User: The binder covers a patch where greasy side chains, several of them aromatic, lie beside loops of small and polar residues, with a charged helix along one edge. The target is the RNA ligase/cyclic nucleotide phosphodiesterase from Chloropicon, and the binder is a 66-residue minibinder. Here are the sequences.
Target: MTGETTTSPRTRTREGGKQQQYSLWITPQGRTGEGLGQIIGELAGKYETESFEPHVTLLSVFELQQEDLKSVEDSLSELARGTSPFEITLGSVVSGASFFQCVFLLCPVDGAPNADLVQLHQSVRKVLEGNEAVKVSLANPNYMPHLSLLYSGVQGEEKEGAKGQASAMLRERLPAEGGSSLSFGVRSFELYETPMGTGDNSTKSWRRVASFDLGG
Starting binder: MSYEERLYRLLKRRMPLGSDEEIQFELRAVVSYMKEKYDLDDIEAFSDEELEEVIDEFPNSPEFLI

Folding the sequences together gives this model.
Amino acid sequence: MTGETTTSPRTRTREGGKQQQYSLWITPQGRTGEGLGQIIGELAGKYETESFEPHVTLLSVFELQQEDLKSVEDSLSELARGTSPFEITLGSVVSGASFFQCVFLLCPVDGAPNADLVQLHQSVRKVLEGNEAVKVSLANPNYMPHLSLLYSGVQGEEKEGAKGQASAMLRERLPAEGGSSLSFGVRSFELYETPMGTGDNSTKSWRRVASFDLGG
Amino acid sequence: MSYEERLYRLLKRRMPLGSDEEIQFELRAVVSYMKEKYDLDDIEAFSDEELEEVIDEFPNSPEFLI
């Protein structure tokens, strides 16, 4: 285990620019987006935690210098123009072991329902990993897409209760017709500034900085 | 027993109410974290105690989660 030192070359800013942290998200629109937003807000109120915009993670946090943002946005716009709109299918409501993966909907990745989502993720990684201006130091190499409904430190039976409440809200407000899974169309993806590492687990500084319309 | 099988059993102890689907998702997340942080040969040699330390360490890296 490494001890603390006064300075590490890995923590200093290279080339004189400020490193900022970003994420790529897909934000559900229309009735589904509004309903998920309402559920997220109500759960946040009930469990006394912060609300956030509903999203499926397309690419986890990555870093780049602010002066390189335009180049990255141009590359992502080009990728988006070459990508046809598709659908995301949401799966089970599940719970995890951490604050930022407390209660969430899975996006199943085995099989056809979300193959286009997986393909877009792979294309985004290729674009960013091929761009010398981008530091992809925080990217998760195994893609596990999900849509969070609650960020909280609750544990045990309280977390199981939160999962049950989320499931009930989904059934009541966003029922899937004919027994099919909840799904939504994807016509864009978004770049968010998502500063991490402050230690307070706050979502208040997260904000959208760009949107990239898919072609078609 | 592979490190993944040992990790699953350790995660199940920490998630006693967790379904197999939930524990498998957490397992994949922790394995991804380990592979980004450590060499495969080192991971395969981890003791159960070292695996438990990884489980405790993983939630402190929220950038893998959002």
How does the binder sit on that patch, and how far can we trust what follows?

Advisor: Structures and outcomes alike come from a structural model, so treat every effect here as likely but not verified by experiment. In the modelled complex, the binder's second helix lies across the target. Its Phe25 rests on the target's Phe104, Leu106 and Met144, while its Glu22 forms a salt bridge with the target's Lys163. The binder's C-terminal loop covers Phe100 and Met196 of the target, and its Ile66 makes backbone hydrogen bonds to the target's Trp25 and Thr57.

User: The first edit is Pro62Asp, in that C-terminal loop. What does it do?

Advisor: Predicted affinity falls, so the starting design stays the best so far. Pro62 sits against the target's Phe100 and Met196, whereas Asp62 turns to Arg10. The binder's neighbouring Glu63 and Leu65 also lose their packing on Val61 and Phe100. A likely reason is that a charged side chain is a poor substitute for a greasy one beside Phe100 and Met196.

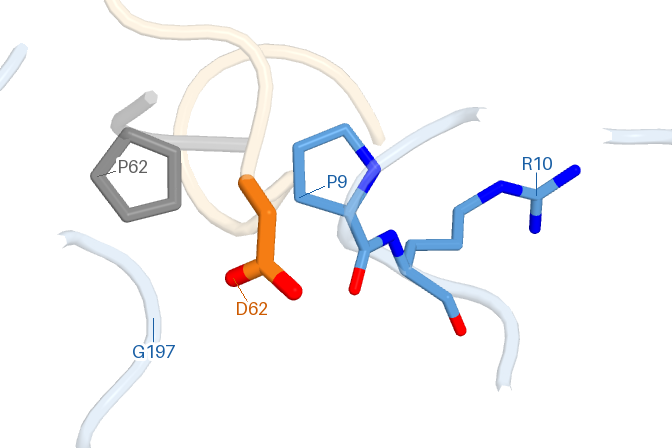
Pro62Asp, with the old side chain in gray, the new one in orange and the target's Pro9, Arg10 and Gly197 in blue; the old binder is laid onto the new pose. Dashes in these pictures mark polar contacts in a single prediction; a bond that most other predictions lack is treated as absent in the text.

User: Now two edits together in the same loop: Pro62Tyr and Phe64His. Does the pair help?

Advisor: No, this version is less likely to bind, by the model, and neither edit is kept. Tyr62 leaves Phe100 and Met196 and rests on the target's Ser98 and Gln101. Phe64 only grazed Ser60 and Leu138, while His64 settles on Ala139. Perhaps the greasy contacts given up at position 62 matter more than the polar ones gained, but the round cannot say which edit does the harm.

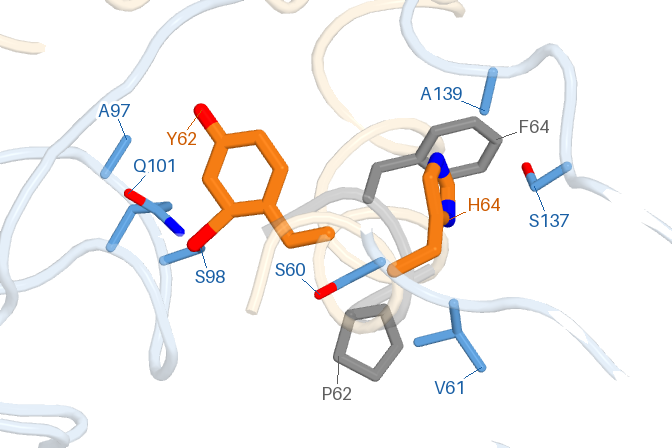
Pro62Tyr and Phe64His, with the target's Ser60, Val61, Ala97, Ser98, Gln101, Ser137 and Ala139.

User: What about Leu65Gln, one residue from the C-terminus?

Advisor: The predicted effect is positive, and Gln65 is carried forward in a new best design. The contacts hardly explain it. Before and after, residue 65 packs on the target's Phe100 and Gln101, and its backbone hydrogen-bonds to His146. One plausible inference is that a polar, uncharged side chain is more at ease than leucine next to the polar Gln101.

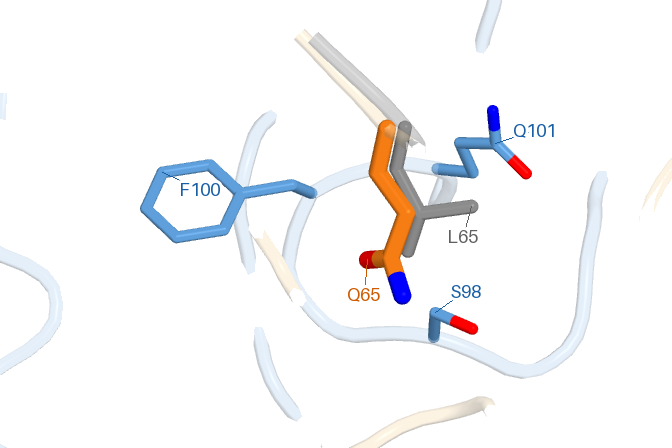
Leu65Gln beside the target's Ser98, Phe100 and Gln101.

User: Glu63Arg reverses a charge in that loop. How does it fare?

Advisor: It is predicted to destabilize the complex badly, so Glu63 stays. Glu63 packs on the target's Val61 and pairs with it backbone to backbone. The model cannot place Arg63 with any certainty, so there is no reliable new contact to describe. The reversed charge may be what this spot tolerates poorly.

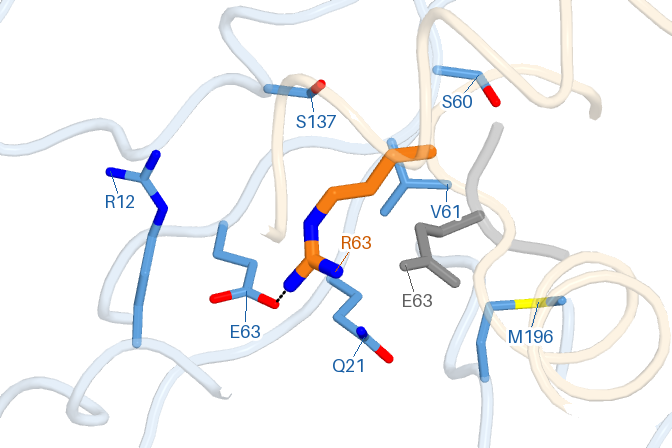
Glu63Arg, with the target's Arg12, Gln21, Ser60, Val61, Glu63, Ser137 and Met196.

User: Tyr33Arg is in the second helix. What happens there?

Advisor: Predicted affinity drops steeply, and the edit is discarded. Tyr33 has no lasting contact with the target, and the position of Arg33 is uncertain, so the interface doesn't explain the loss. Tyr33 may instead support the binder's own fold, a role that a charged side chain would fill badly.

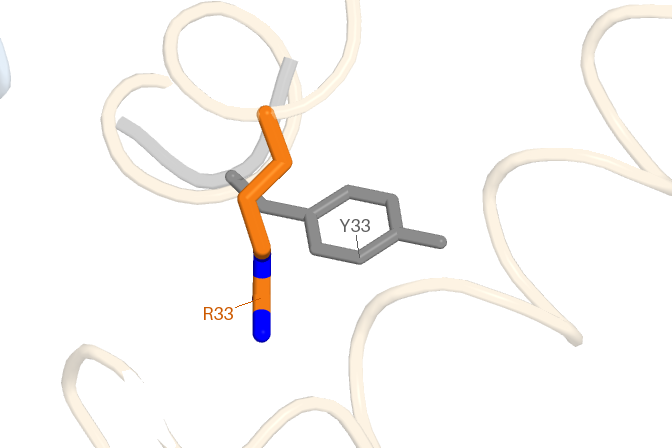
Tyr33Arg, with no target residue close enough to be drawn.

User: Two edits in the same helix come next, Phe25Tyr and Ser32Asn. Are they any better?

Advisor: Together they make binding more likely, by the model, and both join the best design so far. Tyr25 keeps Phe25's packing on the target's Phe104, Leu106 and Met144, and adds hydrogen bonds to His146 and to the backbone of Met144. Ser32 had one hydrogen bond, to Asn140. Asn32 bonds to Asn140 and Asn142, including the backbone of Asn142, and also packs on Pro141. The likely gain is added polar contact with no loss of the aromatic ring, but the two edits' shares can't be separated.

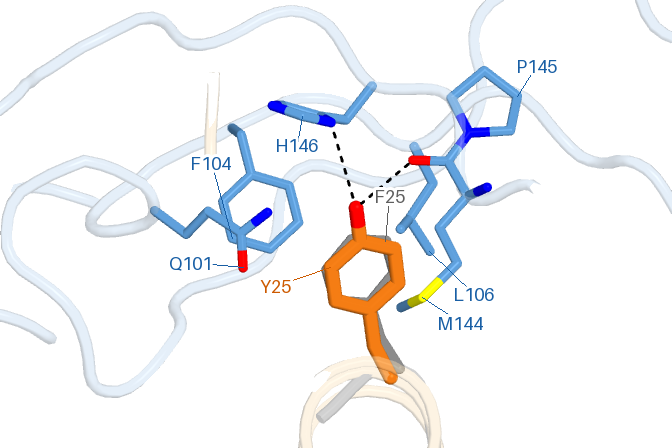
Phe25Tyr, with the target's Gln101, Phe104, Leu106, Met144, Pro145 and His146.

User: Glu26Asp keeps the charge but shortens the side chain. Does that matter?

Advisor: It does: the predicted effect is negative, and Glu26 is retained. Glu26 packs on the target's Ala97 and hydrogen-bonds to its backbone. Asp26 merely brushes Gly96 and Ala97, and the hydrogen bond is gone. The shorter acid probably can't reach.

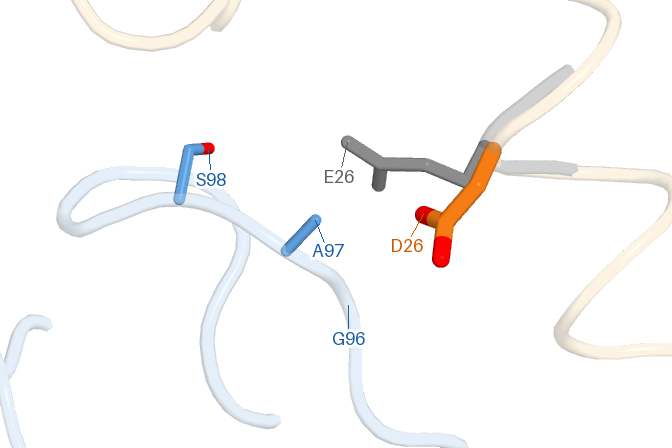
Glu26Asp at the target's Gly96, Ala97 and Ser98.

User: And the same shortening further along the helix, Glu36Asp?

Advisor: Predicted affinity is essentially unchanged, so the best design so far stands. Both Glu36 and Asp36 only skim the target's Ser137, Leu138 and Ala139. With so little contact at stake, the length of the acid probably counts for little.

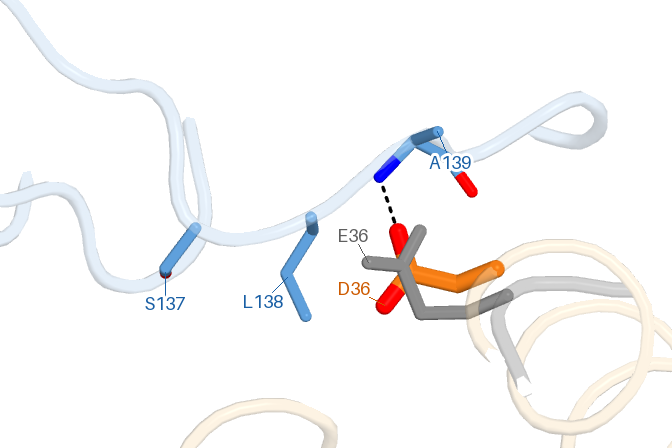
Glu36Asp near the target's Ser137, Leu138 and Ala139.

User: Next is a pair, Lys37Phe at the end of the helix and Phe64Glu in the C-terminal loop. What is the verdict?

Advisor: The pair is predicted to weaken binding severely, and neither edit is adopted. Residue 37 has no lasting target contact in either form, and residue 64 stays at the margin, near Gln101 and, as Glu64, Ser60. The visible loss is elsewhere: Glu26 gives up both its packing on the target's Ala97 and its hydrogen bond to that backbone. That could account for part of the drop, though this round can't tell which edit is responsible.

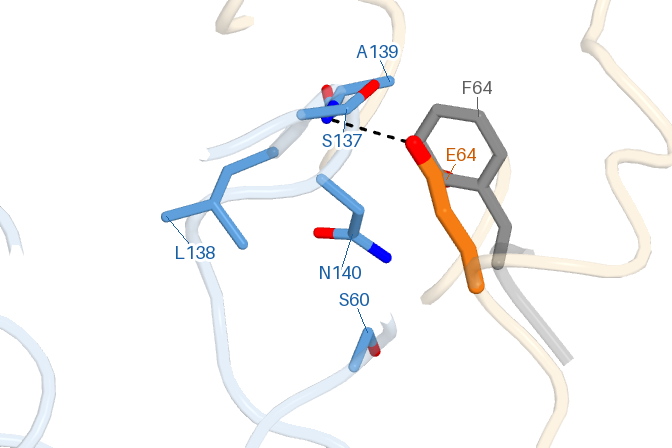
Phe64Glu from the paired edit, with the target's Ser60, Ser137, Leu138, Ala139 and Asn140.

User: Another pair: Lys35Arg in the helix, with Glu63Arg again. Does the new company change anything?

Advisor: Not for the better. The complex is again far less likely to form, by the model, and both edits are dropped. Arg35 packs on the target's Ala139 and Pro141, which Lys35 scarcely reached, and Arg63 now rests on Val61 as Glu63 did. The contacts therefore don't explain the fall. Glu63Arg did similar damage alone, so it is the likelier culprit, but Lys35Arg is not tested separately.

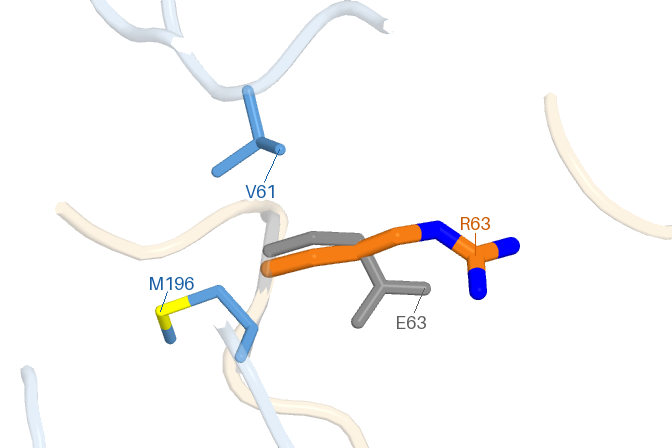
Glu63Arg from the paired edit, with the target's Val61 and Met196.

User: What does Phe64Glu do without Lys37Phe?

Advisor: Predicted affinity still falls, though less drastically than with the pair, and Phe64 remains. Both side chains touch the target only lightly, Phe64 at Gln101 and Glu64 at Ser60 and Gln101. The contacts give little explanation. Perhaps a charge is simply less welcome here than an aromatic ring.

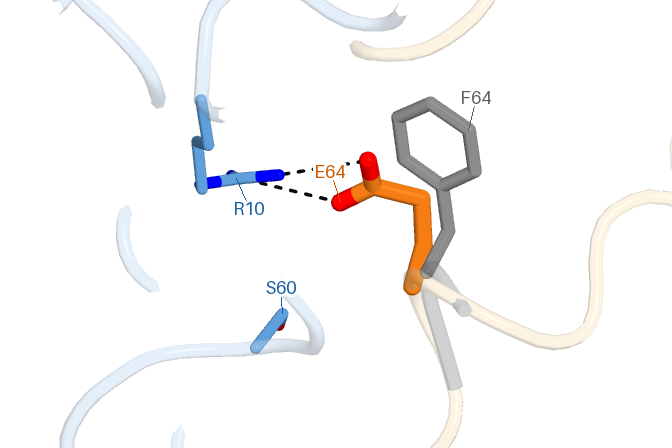
Phe64Glu on its own, with the target's Arg10 and Ser60.

User: Now Phe58His, in the fourth helix, together with Gln65Lys. Is either worth keeping?

Advisor: As a pair they are predicted to destabilize the complex, so both are rejected. Phe58 lightly touched the target's Ser98 and Gln101, and His58 has no lasting contact. Lys65 still packs on Gln101 but no longer on Phe100, and its backbone keeps the bond to His146 while losing the one to Gln101. Weaker contact at both places is a plausible cause, but the edits aren't separated.

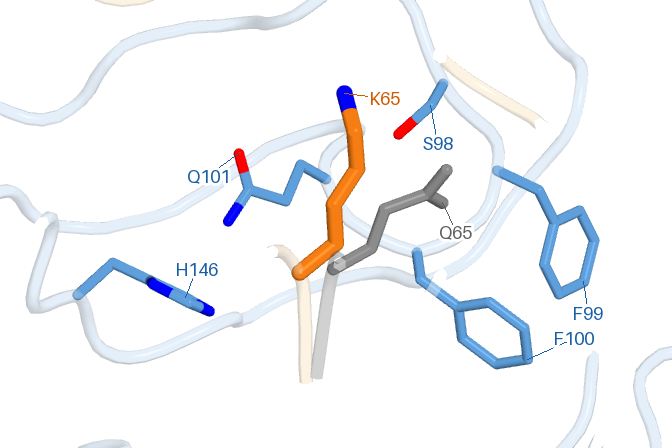
Gln65Lys from the paired edit, with the target's Ser98, Phe99, Phe100, Gln101 and His146.

User: And Lys37Phe alone?

Advisor: It makes no real difference to predicted affinity, and the best design so far keeps Lys37. Neither side chain has a lasting target contact, which fits a neutral result. Of the earlier pair, then, Phe64Glu is the edit that also does harm alone, though the pair fared worse than either single edit.

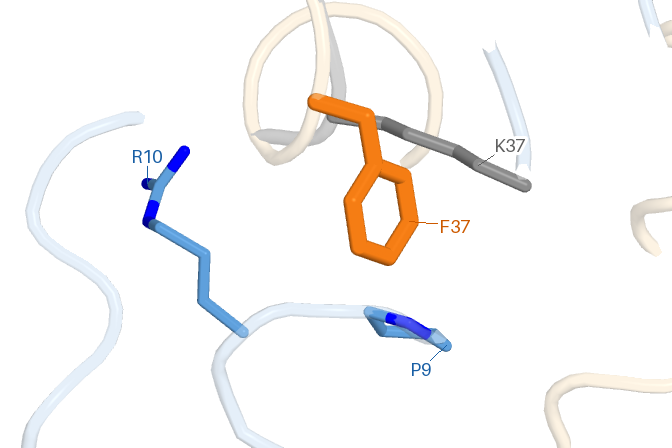
Lys37Phe, with the target's Pro9 and Arg10.

User: Pro59Ile is in the fourth helix. What does the model make of it?

Advisor: The predicted effect is positive, and Ile59 enters the best design so far. Pro59 only grazed the target's Ala97 and Ser98, while Ile59 packs on Ala97. The binder's Met15 now also packs on Gly96 and Ala97. Against that, Glu21 loses a hydrogen bond to Ser92 and Tyr25 loses the one to His146. Fuller greasy contact around Ala97 probably outweighs those losses.

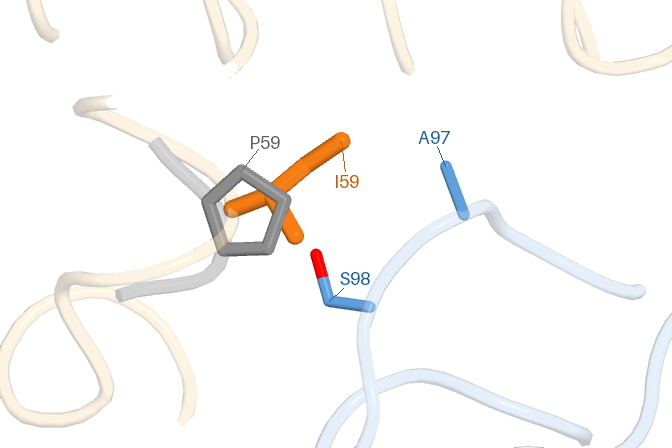
Pro59Ile against the target's Ala97 and Ser98.

User: Back to position 26, this time with Glu26Lys. Can a longer, positive side chain work?

Advisor: Binding becomes much less likely, by the model, and Glu26 stays. Lys26 still packs on the target's Ala97 and gains hydrogen bonds to Ser98 and Gln101, but it loses the bond to the backbone of Ala97. As with the shorter Asp26, losing that bond goes with a worse prediction, which suggests that the site wants an acid of glutamate's length.

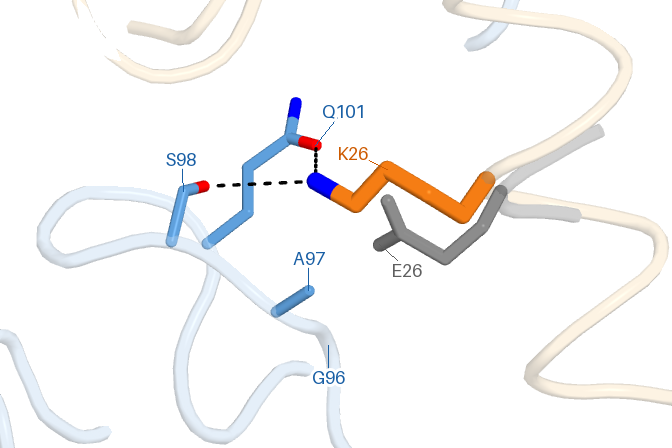
Glu26Lys, with the target's Gly96, Ala97, Ser98 and Gln101.

User: Does Lys37Phe behave differently now that Ile59 is in place?

Advisor: Its predicted effect is still about nil, so it isn't carried forward. The pose does change: Phe37 packs on the target's Arg12 and Arg14 and pairs with Thr13 through its backbone, while the binder's Tyr38 reaches Ser8 and Pro9. These extra contacts bring no predicted gain, and the model doesn't show why.

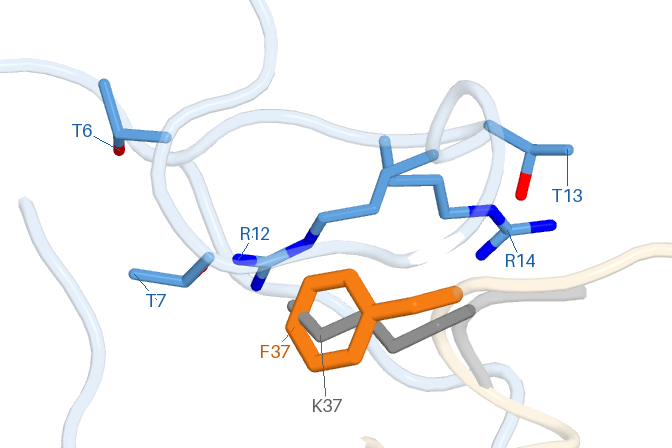
Lys37Phe, with the target's Thr6, Thr7, Arg12, Thr13 and Arg14.

User: And Glu36Asp on this newer background?

Advisor: Again predicted affinity barely moves, and Glu36 remains. Glu36 packs on the target's Ser137, Leu138 and Ala139, while Asp36 trades that for a hydrogen bond to Ser137. The two kinds of contact may roughly balance.

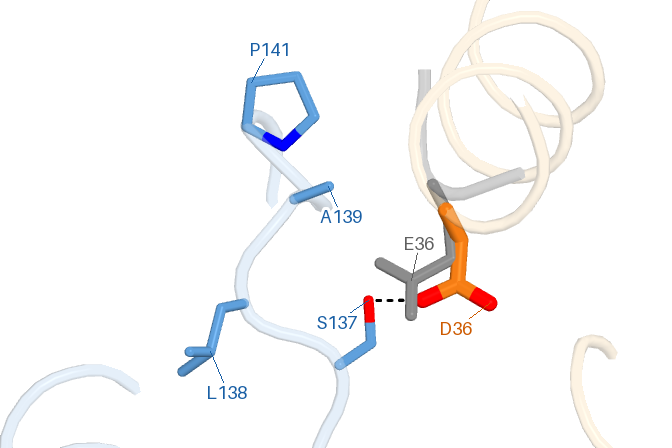
Glu36Asp, with the target's Ser137, Leu138, Ala139 and Pro141.

User: What about Tyr25Lys, in the middle of the interface?

Advisor: It is predicted to destabilize the complex strongly, and Tyr25 stays. Tyr25 packs on the target's Phe104, Leu106 and Met144 and hydrogen-bonds to the backbone of Met144. Lys25 can't be placed reliably. The likely trouble is a charge, and no aromatic ring, on a greasy surface.

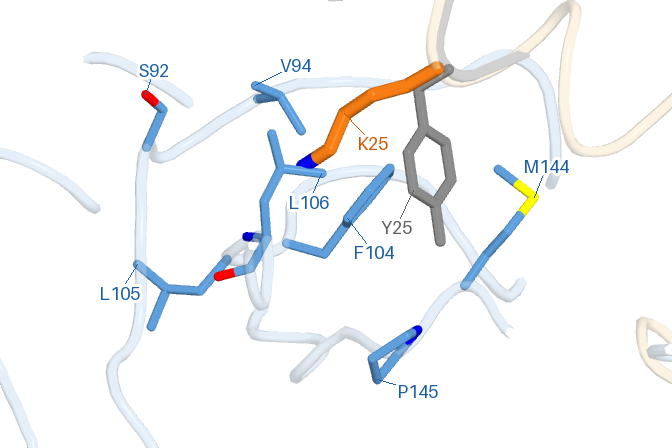
Tyr25Lys laid onto the earlier design's pose, with the target's Ser92, Val94, Phe104, Leu105, Leu106, Met144 and Pro145.

User: So which design comes out on top?

Advisor: The one carrying Leu65Gln, Phe25Tyr, Ser32Asn and Pro59Ile. Its predicted affinity is far above that of the starting binder. In its modelled pose, Gln65 also hydrogen-bonds to the target's Ser98.
Best design: MSYEERLYRLLKRRMPLGSDEEIQYELRAVVNYMKEKYDLDDIEAFSDEELEEVIDEFINSPEFQI

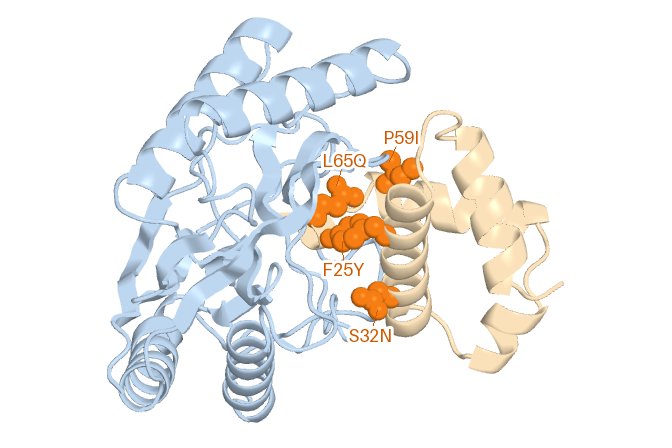
The whole complex, with the target in pale blue, the binder in pale orange and the side chains that differ from the start as orange spheres.

User: What, then, does this target want from a binder?

Advisor: The predictions favor an aromatic side chain at position 25, over the target's Phe104, Leu106 and Met144. Tyrosine looks better than phenylalanine there, though it arrived together with Ser32Asn, and lysine looks very poor. Position 26 calls for glutamate, long enough to bond to the backbone of Ala97; aspartate falls short and lysine does worse. Asparagine at 32 suits the polar stretch around Asn142, with the same doubt about shared credit.

Near Ala97, a greasy isoleucine at 59 is favored over proline. In the C-terminal loop, keep proline at 62, against Phe100 and Met196, since aspartate did worse, as did tyrosine in a pair. Glutamate at 63 is far safer than arginine. At 65, neutral, polar glutamine beats leucine, while lysine did worse alongside Phe58His. Phenylalanine at 64 is preferred to glutamate despite its light contact.

Glu22, facing Lys163, and Ile66, in its greasy pocket, also hold the modelled interface, but no edit tests them. Positions 36 and 37 tolerate the changes tried. Above all, avoid putting charge where the target is greasy, and don't count on extra contacts alone: several edits gained some without any predicted benefit. Nor is a residue free to change just because it doesn't touch the target, as Tyr33 shows.